Engineer: The target is porphobilinogen deaminase from Gammaproteobacteria: MPIGGYATLEGDELTLNALVGSLDGSQIIRASAKGHKQEAEQLGILVAEQLLAQGADKILAAVYNENVQ

The starting nanobody, numbered sequentially along its chain, is: QVQLQESGGGLVQAGGSLRLSCAASGRDSSNLDTGWFRQAPGKEREFVAAIRWYDDGTKYVDSVKGRFTISRDNSKNTVYLEMNSLKPEDTAVYYCGADLPTLHYQEKVSDYDYWGQGTQVTVSS

This is the structural model for those sequences.
Amino acid sequence: MPIGGYATLEGDELTLNALVGSLDGSQIIRASAKGHKQEAEQLGILVAEQLLAQGADKILAAVYNENVQ
Amino acid sequence: QVQLQESGGGLVQAGGSLRLSCAASGRDSSNLDTGWFRQAPGKEREFVAAIRWYDDGTKYVDSVKGRFTISRDNSKNTVYLEMNSLKPEDTAVYYCGADLPTLHYQEKVSDYDYWGQGTQVTVSS
Repeated sequence: MPIGGYATLEGDELTLNALVGSLDGSQIIRASAKGHKQEAEQLGILVAEQLLAQGADKILAAVYNENVQ
Repeated sequence: QVQLQESGGGLVQAGGSLRLSCAASGRDSSNLDTGWFRQAPGKEREFVAAIRWYDDGTKYVDSVKGRFTISRDNSKNTVYLEMNSLKPEDTAVYYCGADLPTLHYQEKVSDYDYWGQGTQVTVSS
């Protein structure tokens, strides 16, 4: 599955990073967000919204269709 | 990386208007929290306005509320500061700053990693 993510923590500040890539690596969509570590869930949603705004749903649908069959 | 370019400054009479632009370019430049700051001679760079990426929410320093409007045009990857009813005390170099999206308004210089070169606004009385 071409989805990756990681987080870094400096004190109380959490930075989330994510990417979605096509199977052949020709399309890579990246997103990041930062905020307080207690906001981790909301920051995750913010990262997901960024990926969707860049078209991650279309990349994932293409991957899903190839794997289902 | 992210590069920011301000434009639109100039000399204007008190009561006049200007529109500043902050064009973003480079890798990962499309999803940014953006703020406007200004620095008058002999003073520290101070917060003017911010727009956050996730909901286009805006915040202003009290001295510009009702006179300045920050906005975003995603098709041009540009953030604007429309300044109306300008006063001599608005004279400053205006800078745009940008950083990763957050859930809050970023009102401090230290909140922003990327900066433009600044554009001069001069308001004559």

Analyst: All structures and effects of sequence changes here are computed predictions, not measurements.

Engineer: What would you expect changing the binder's tryptophan 53 to tyrosine, in CDR2, to do to binding?

Analyst: Probably nothing, so the baseline stays. Trp53 lies against Leu46, Glu49 and Gln50 on a target helix, while the smaller tyrosine reaches only Gln50. The binder's Asn31 and Pro101 also lose touch with that helix. The contacts don't explain why these losses are tolerated.

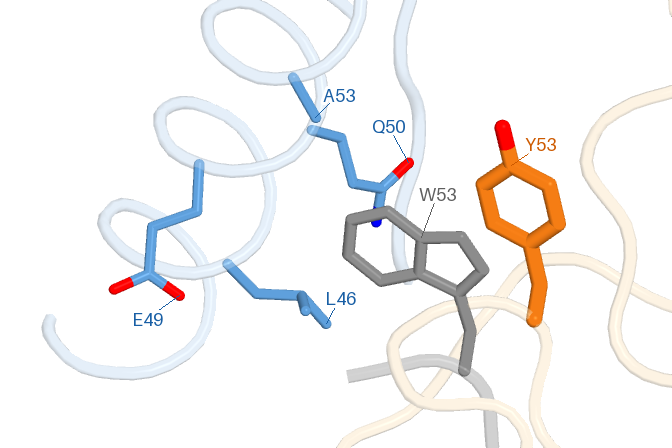
Tryptophan 53 to tyrosine, with the old side chain gray, the new one orange, and target Leu46, Glu49, Gln50 and Ala53 blue. Only one of the repeated predictions is pictured each time, with dashes for its possible hydrogen bonds; the discussion ignores those that don't recur across predictions.

Engineer: How would you class proline 101 to serine, in CDR3: stronger, weaker or unchanged?

Analyst: Predicted stronger, and it becomes the baseline. Serine keeps the backbone hydrogen bond with target Lys34 and the contact with Leu46, and hydrogen-bonds to Gln50, which proline only rested against. Binder Asn31 and Gln106 also gain hydrogen bonds to target Gln54 and Lys34, respectively, so the benefit may be partly indirect.

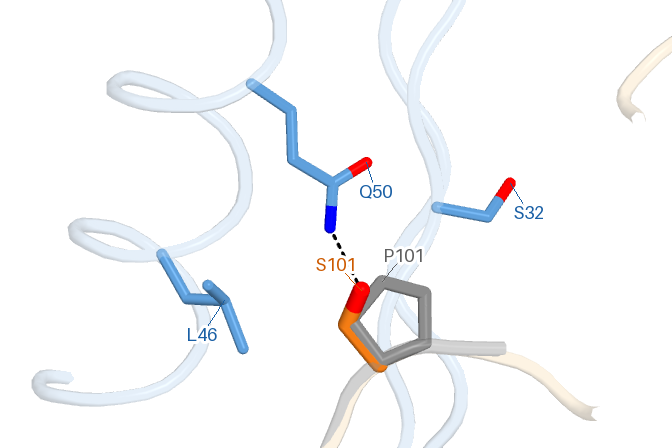
Proline 101 to serine, with target Ser32, Leu46 and Gln50.

Engineer: Does aspartate 99 to glutamine, in CDR3, hurt binding?

Analyst: Yes, it is predicted to, so Asp99 stays. Its salt bridge with target Lys34 gives way to a hydrogen bond and packing from a neutral amide, and binder Gln106 loses its bond to that lysine. Binder Asp113 picks up a salt bridge to Lys34, but apparently cannot replace the charge at 99.

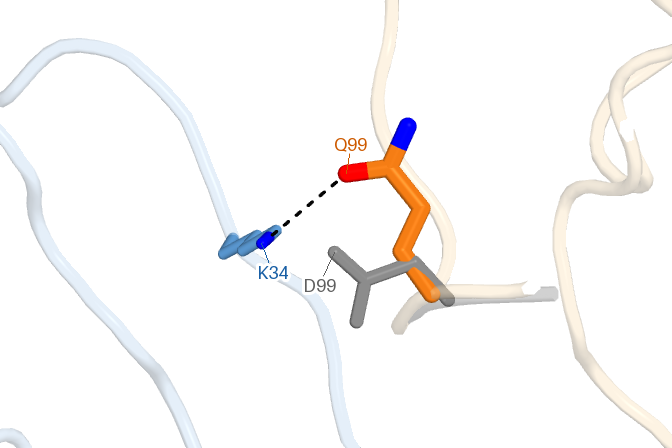
Aspartate 99 to glutamine, beside target Lys34.

Engineer: What happens to binding with tyrosine 54 to tryptophan, in CDR2?

Analyst: It likely stays put, as does the baseline. Either ring leans on target Leu46, and the larger one finds no additional partner.

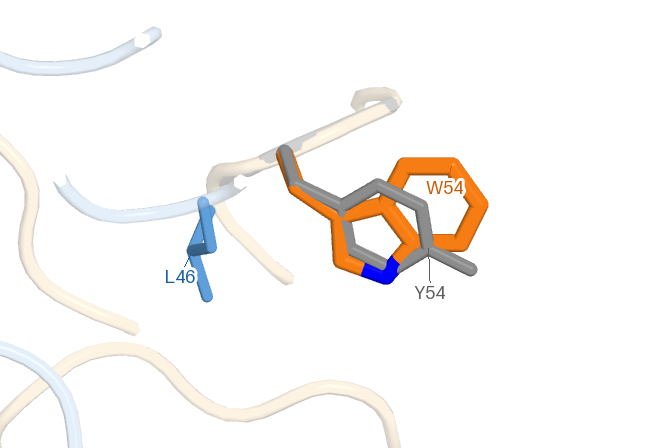
Tyrosine 54 to tryptophan, beside target Leu46.

Engineer: What's the outcome of tyrosine 54 to arginine?

Analyst: A predicted improvement, which is carried forward. Arginine's long chain preserves the contact with target Leu46, and its charged tip forms a salt bridge with Glu49. Binder Leu103 also reaches Leu46, while binder Asn31 loses its hydrogen bond to target Gln54. A positive charge beside this acidic spot on the helix plausibly accounts for the gain.

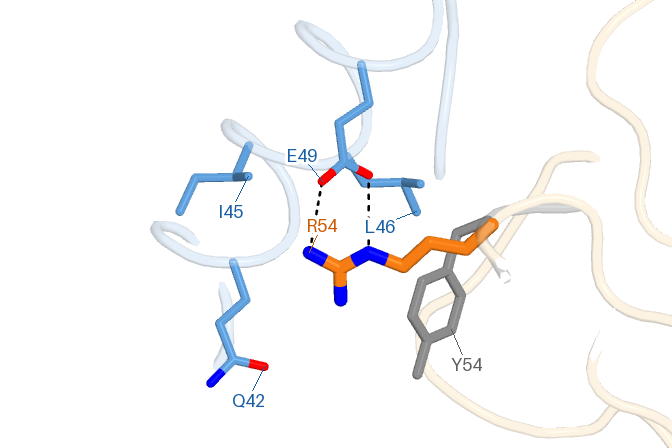
Tyrosine 54 to arginine, with target Gln42, Ile45, Leu46 and Glu49.

Engineer: Suppose we change leucine 103 to isoleucine, in CDR3. Is the binder poorer?

Analyst: No, it is modelled as about equally good, and Leu103 stays. Leucine spans target Glu39, Gln42, Leu43 and Leu46. Isoleucine, branching nearer the backbone, meets only Glu39 and Gln42. Staying hydrophobic may matter more here than preserving every contact.

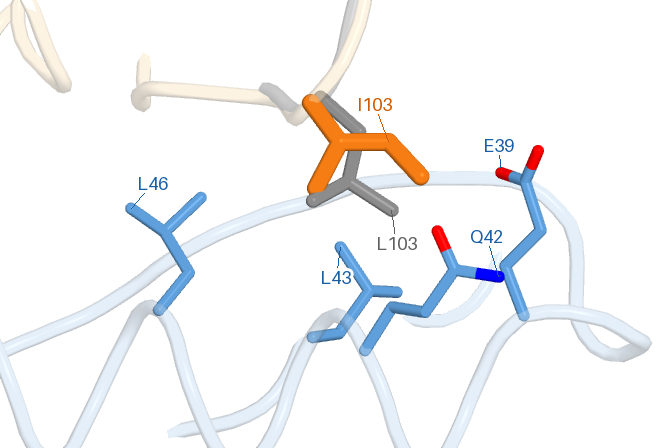
Leucine 103 to isoleucine, with target Glu39, Gln42, Leu43 and Leu46.

Engineer: What do you expect from serine 101 to lysine together with leucine 103 to methionine?

Analyst: Much weaker predicted binding, so neither is kept. In the baseline, Ser101 hydrogen-bonds to target Gln50 and the Lys34 backbone, and Leu103 nestles against the helix. The mutant cannot be placed reliably on the target, leaving no new contacts to interpret. A long, charged lysine might fit poorly at 101, but the changes can't be judged separately.

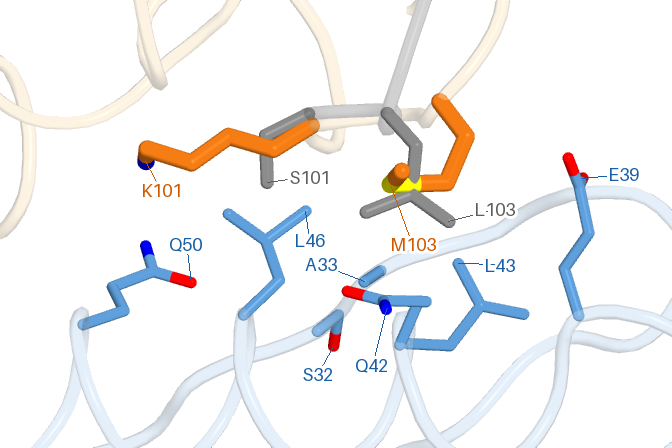
Serine 101 to lysine and leucine 103 to methionine, with target residues including Glu39, Leu43, Leu46 and Gln50.

Engineer: Stronger, weaker or unchanged for glutamine 106 to arginine, in CDR3?

Analyst: Weaker in the prediction, so Gln106 remains. Its hydrogen bond to target Lys34 is replaced by a positive charge close to that positive side chain, and binder Asp111 loses its backbone hydrogen bond there. Repulsion may outweigh the new salt bridge from binder Asp113 to Lys34 and the contact that binder Ser101 gains with target Leu46.

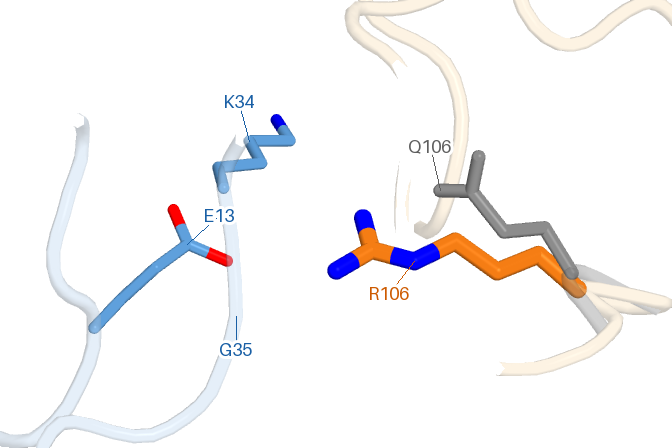
Glutamine 106 to arginine, with target Glu13, Lys34 and Gly35.

Engineer: Does it hurt to combine asparagine 31 to glutamine, in CDR1, with serine 101 to proline?

Analyst: No, it is predicted to help, and both enter the baseline. Asn31 only touched target Gln50. The longer Gln31 hydrogen-bonds to the backbone and side chain of Gln50 and to Gln54, lying against both. Pro101 keeps the backbone bond with target Lys34 but trades serine's bond to Gln50 for packing, and binder Gln106 lets go of Lys34. Glutamine's reach is a tempting explanation, since serine beat proline earlier, but this mutant doesn't isolate it.

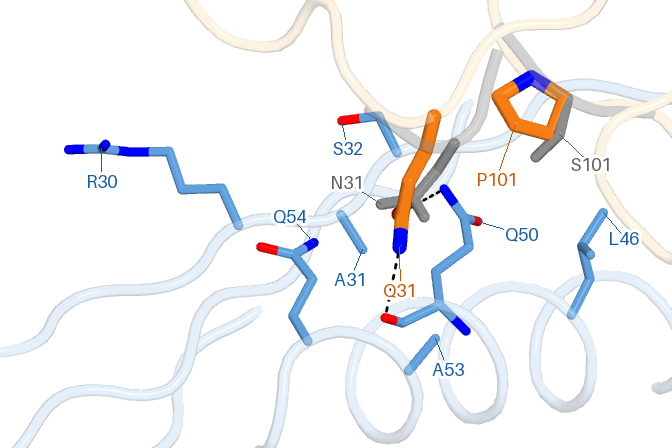
Asparagine 31 to glutamine and serine 101 to proline, with target residues including Leu46, Gln50, Ala53 and Gln54.

Engineer: What happens with tryptophan 53 to tyrosine plus leucine 103 to asparagine?

Analyst: Predicted binding falls sharply, and the baseline stands. Tyrosine keeps target Gln50 but gives up Leu46 and Ala53, while the polar Asn103 merely grazes the helix that leucine covered. Binder Gln31 loses a hydrogen bond to Gln50, though binder Gln106 regains its bond to target Lys34. Tyrosine alone was tolerated in the starting design, which casts suspicion on asparagine, but the combination could be responsible.

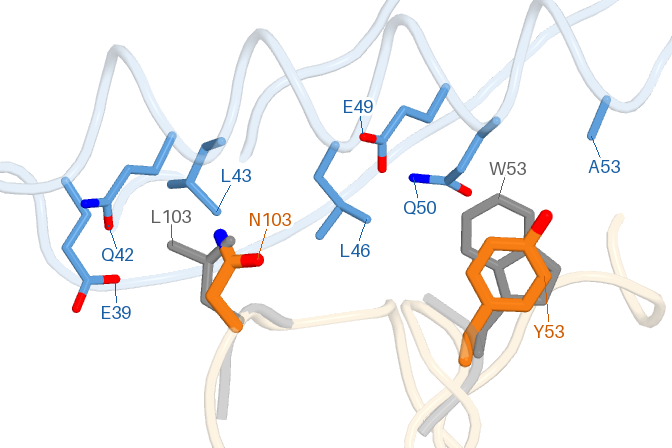
Tryptophan 53 to tyrosine and leucine 103 to asparagine, with target residues including Gln42, Leu43, Leu46 and Gln50.

Engineer: What's the outcome of threonine 102 to leucine, in CDR3?

Analyst: A large predicted reduction, so Thr102 stays. Both residues touch target Lys34, and binder Gln106 gains a hydrogen bond to it. However, the flanking Pro101 and Leu103 lose target Gln50 and Leu43, respectively. The compact threonine may help shape the loop, though these contacts hardly explain so large a drop.

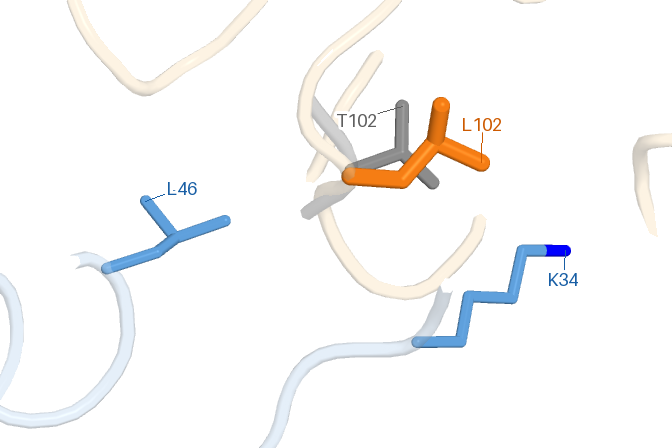
Threonine 102 to leucine, with target Lys34 and Leu46.

Engineer: Suppose the binder carries glutamine 31 to glycine and, in CDR3, leucine 100 to proline. Is it poorer?

Analyst: Yes, far poorer as modelled, and both are dropped. Glycine forfeits the hydrogen bonds to target Gln50 and Gln54, scarcely brushing Gln50. Proline retains leucine's contacts with Ser32 and Ala33 on the target strand but loses Lys34. Binder Leu103 and His104 shed some packing, while Arg27 and Pro101 gain some. Missing bonds, a constrained loop or both could be the cause.

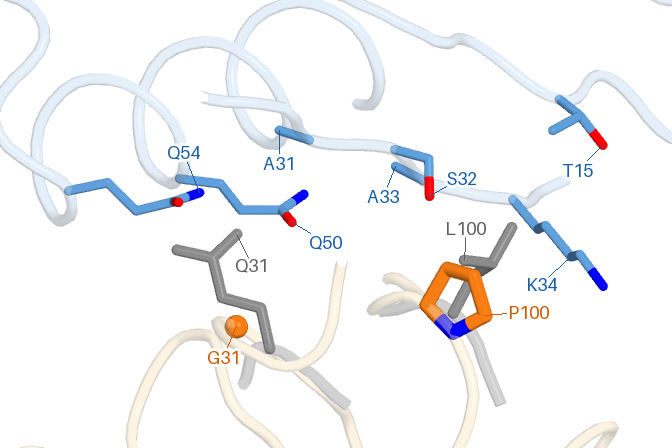
Glutamine 31 to glycine and leucine 100 to proline, with target residues including Ser32, Ala33, Lys34, Gln50 and Gln54.

Engineer: What would you expect from arginine 54 to tyrosine on this baseline?

Analyst: Weaker binding is expected, so Arg54 stays. Tyrosine still meets target Leu46 but cannot form the salt bridge with Glu49, and binder Pro101 slips away from target Gln50. This agrees with the earlier comparison in the opposite direction.

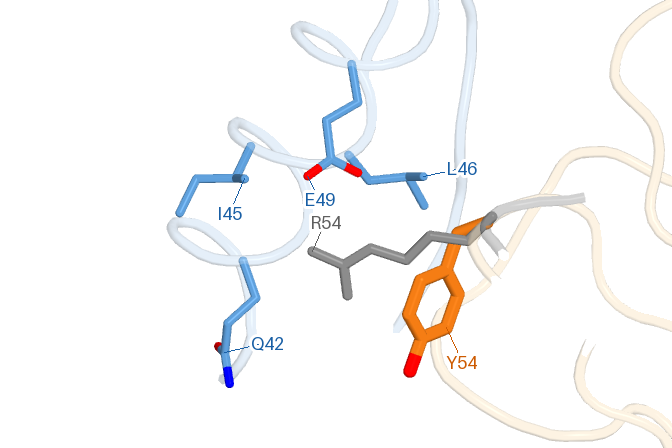
Arginine 54 to tyrosine, with target Gln42, Ile45, Leu46 and Glu49.

Engineer: Where does arginine 54 to lysine fall: stronger, weaker or unchanged?

Analyst: Essentially unchanged in the prediction, and arginine remains. Lysine lies along target Leu46 without a salt bridge to Glu49. Since the basic residues perform alike and the aromatics trail, nearby positive charge may be enough without a direct pairing.

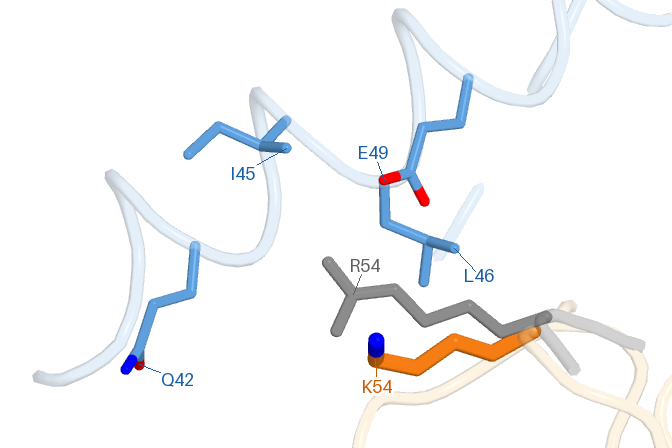
Arginine 54 to lysine, with target Gln42, Ile45, Leu46 and Glu49.

Engineer: Does histidine 104 to arginine, in CDR3, hurt?

Analyst: No, computed binding is about the same, so His104 stays. Histidine rests against Glu39 in a target loop and hydrogen-bonds to it. Arginine substitutes a salt bridge, apparently an even trade.

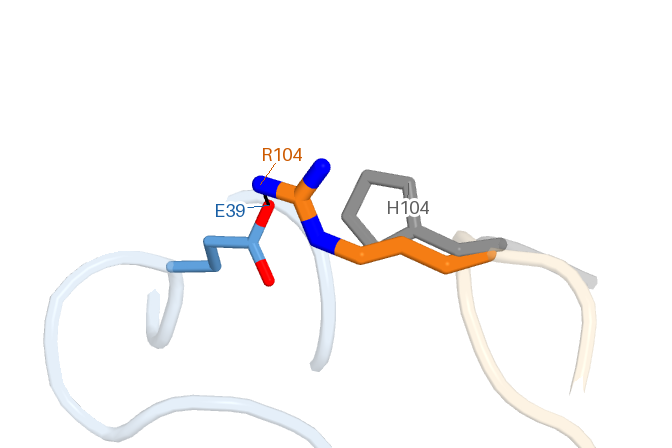
Histidine 104 to arginine, beside target Glu39.

Engineer: What happens in the mutant with tryptophan 53 to tyrosine and proline 101 to asparagine?

Analyst: Predicted binding drops steeply, and neither is kept. Trp53 normally covers target Leu46, Gln50 and Ala53, while Pro101 touches Gln50 and pairs with the Lys34 backbone. No dependable arrangement emerges for the mutant complex, so contacts cannot explain the loss or assign it to either change.

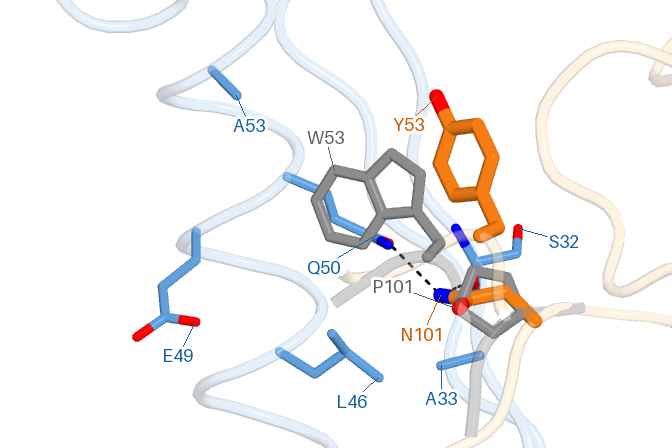
Tryptophan 53 to tyrosine and proline 101 to asparagine, with target residues including Leu46, Glu49, Gln50 and Ala53.

Engineer: What's the outcome of arginine 27 to glutamine, in CDR1?

Analyst: No meaningful predicted shift, so the baseline holds. Arg27 sits near the similarly charged target Arg30, whereas glutamine makes no lasting contact. Any repulsion there seems to cost little.

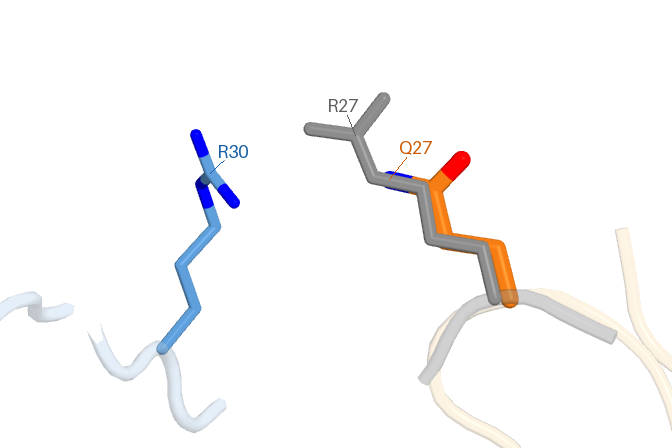
Arginine 27 to glutamine, beside target Arg30.

Engineer: Would aspartate 99 to glutamate make the binder poorer?

Analyst: No, it is predicted to be about as good, and Asp99 stays. Both acids touch target Lys34 and form a salt bridge with it, although the mutant loses binder Asp111's backbone hydrogen bond to that lysine. Given the glutamine result, charge appears to matter more than length.

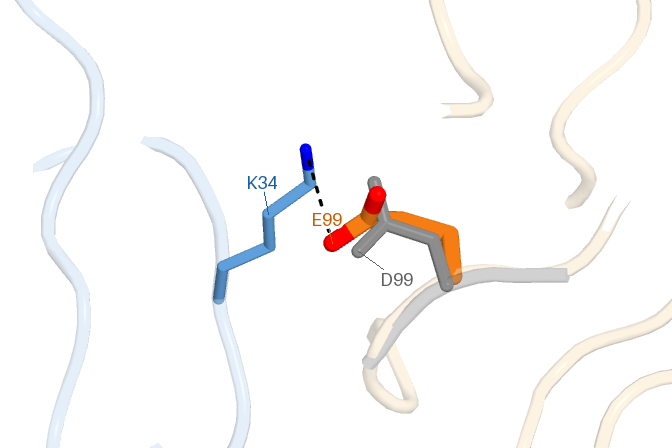
Aspartate 99 to glutamate, beside target Lys34.

Engineer: What would you expect leucine 100 to glutamate to do?

Analyst: It is expected to weaken binding, so Leu100 stays. Glutamate keeps the contacts with target Ser32, Ala33 and Lys34 and adds a hydrogen bond to Ser32. Drawing a charged group out of water and against the strand may cost more than that bond returns.

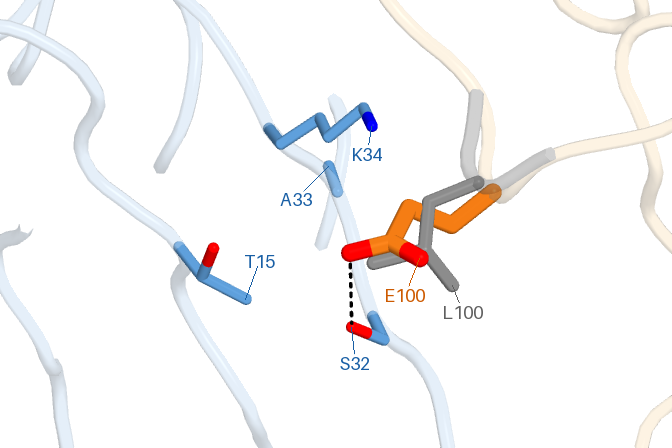
Leucine 100 to glutamate, with target Thr15, Ser32, Ala33 and Lys34.

Engineer: Which design comes out best overall?

Analyst: The current baseline: QVQLQESGGGLVQAGGSLRLSCAASGRDSSQLDTGWFRQAPGKEREFVAAIRWRDDGTKYVDSVKGRFTISRDNSKNTVYLEMNSLKPEDTAVYYCGADLPTLHYQEKVSDYDYWGQGTQVTVSS

It differs from the start by asparagine 31 to glutamine and tyrosine 54 to arginine, with position 101 back at proline. Its predicted binding is far better than the starting design's, and its interface is modelled with confidence.

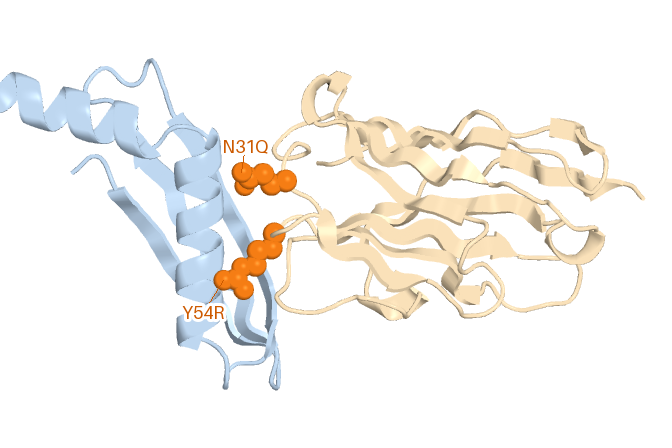
The final complex, with the target pale blue, the binder pale orange, and the changed side chains, Gln31 and Arg54, as orange spheres.

Engineer: So what does this target want from a binder?

Analyst: The predictions favor a binder that engages both the target helix from Gln42 to Gln54 and the strand around Lys34. Facing the helix, they favor a long, positive side chain at binder position 54, near target Leu46 and Glu49. The best design also has Gln31 hydrogen-bonding to target Gln50 and Gln54, an aromatic at 53 and a hydrophobic residue at 103. Histidine or arginine at 104 suits target Glu39.

Along the strand, they favor an acid at binder position 99, leucine at 100 and threonine at 102, with proline or serine at 101 pairing its backbone with target Lys34.

They disfavor neutralizing binder position 99, putting glutamate at 100 or leucine at 102, and placing arginine at 106 beside target Lys34. Also avoid the pairs that fare badly, whose members can't be blamed individually: Lys101 with Met103, Gly31 with Pro100, and Tyr53 with asparagine at either 101 or 103.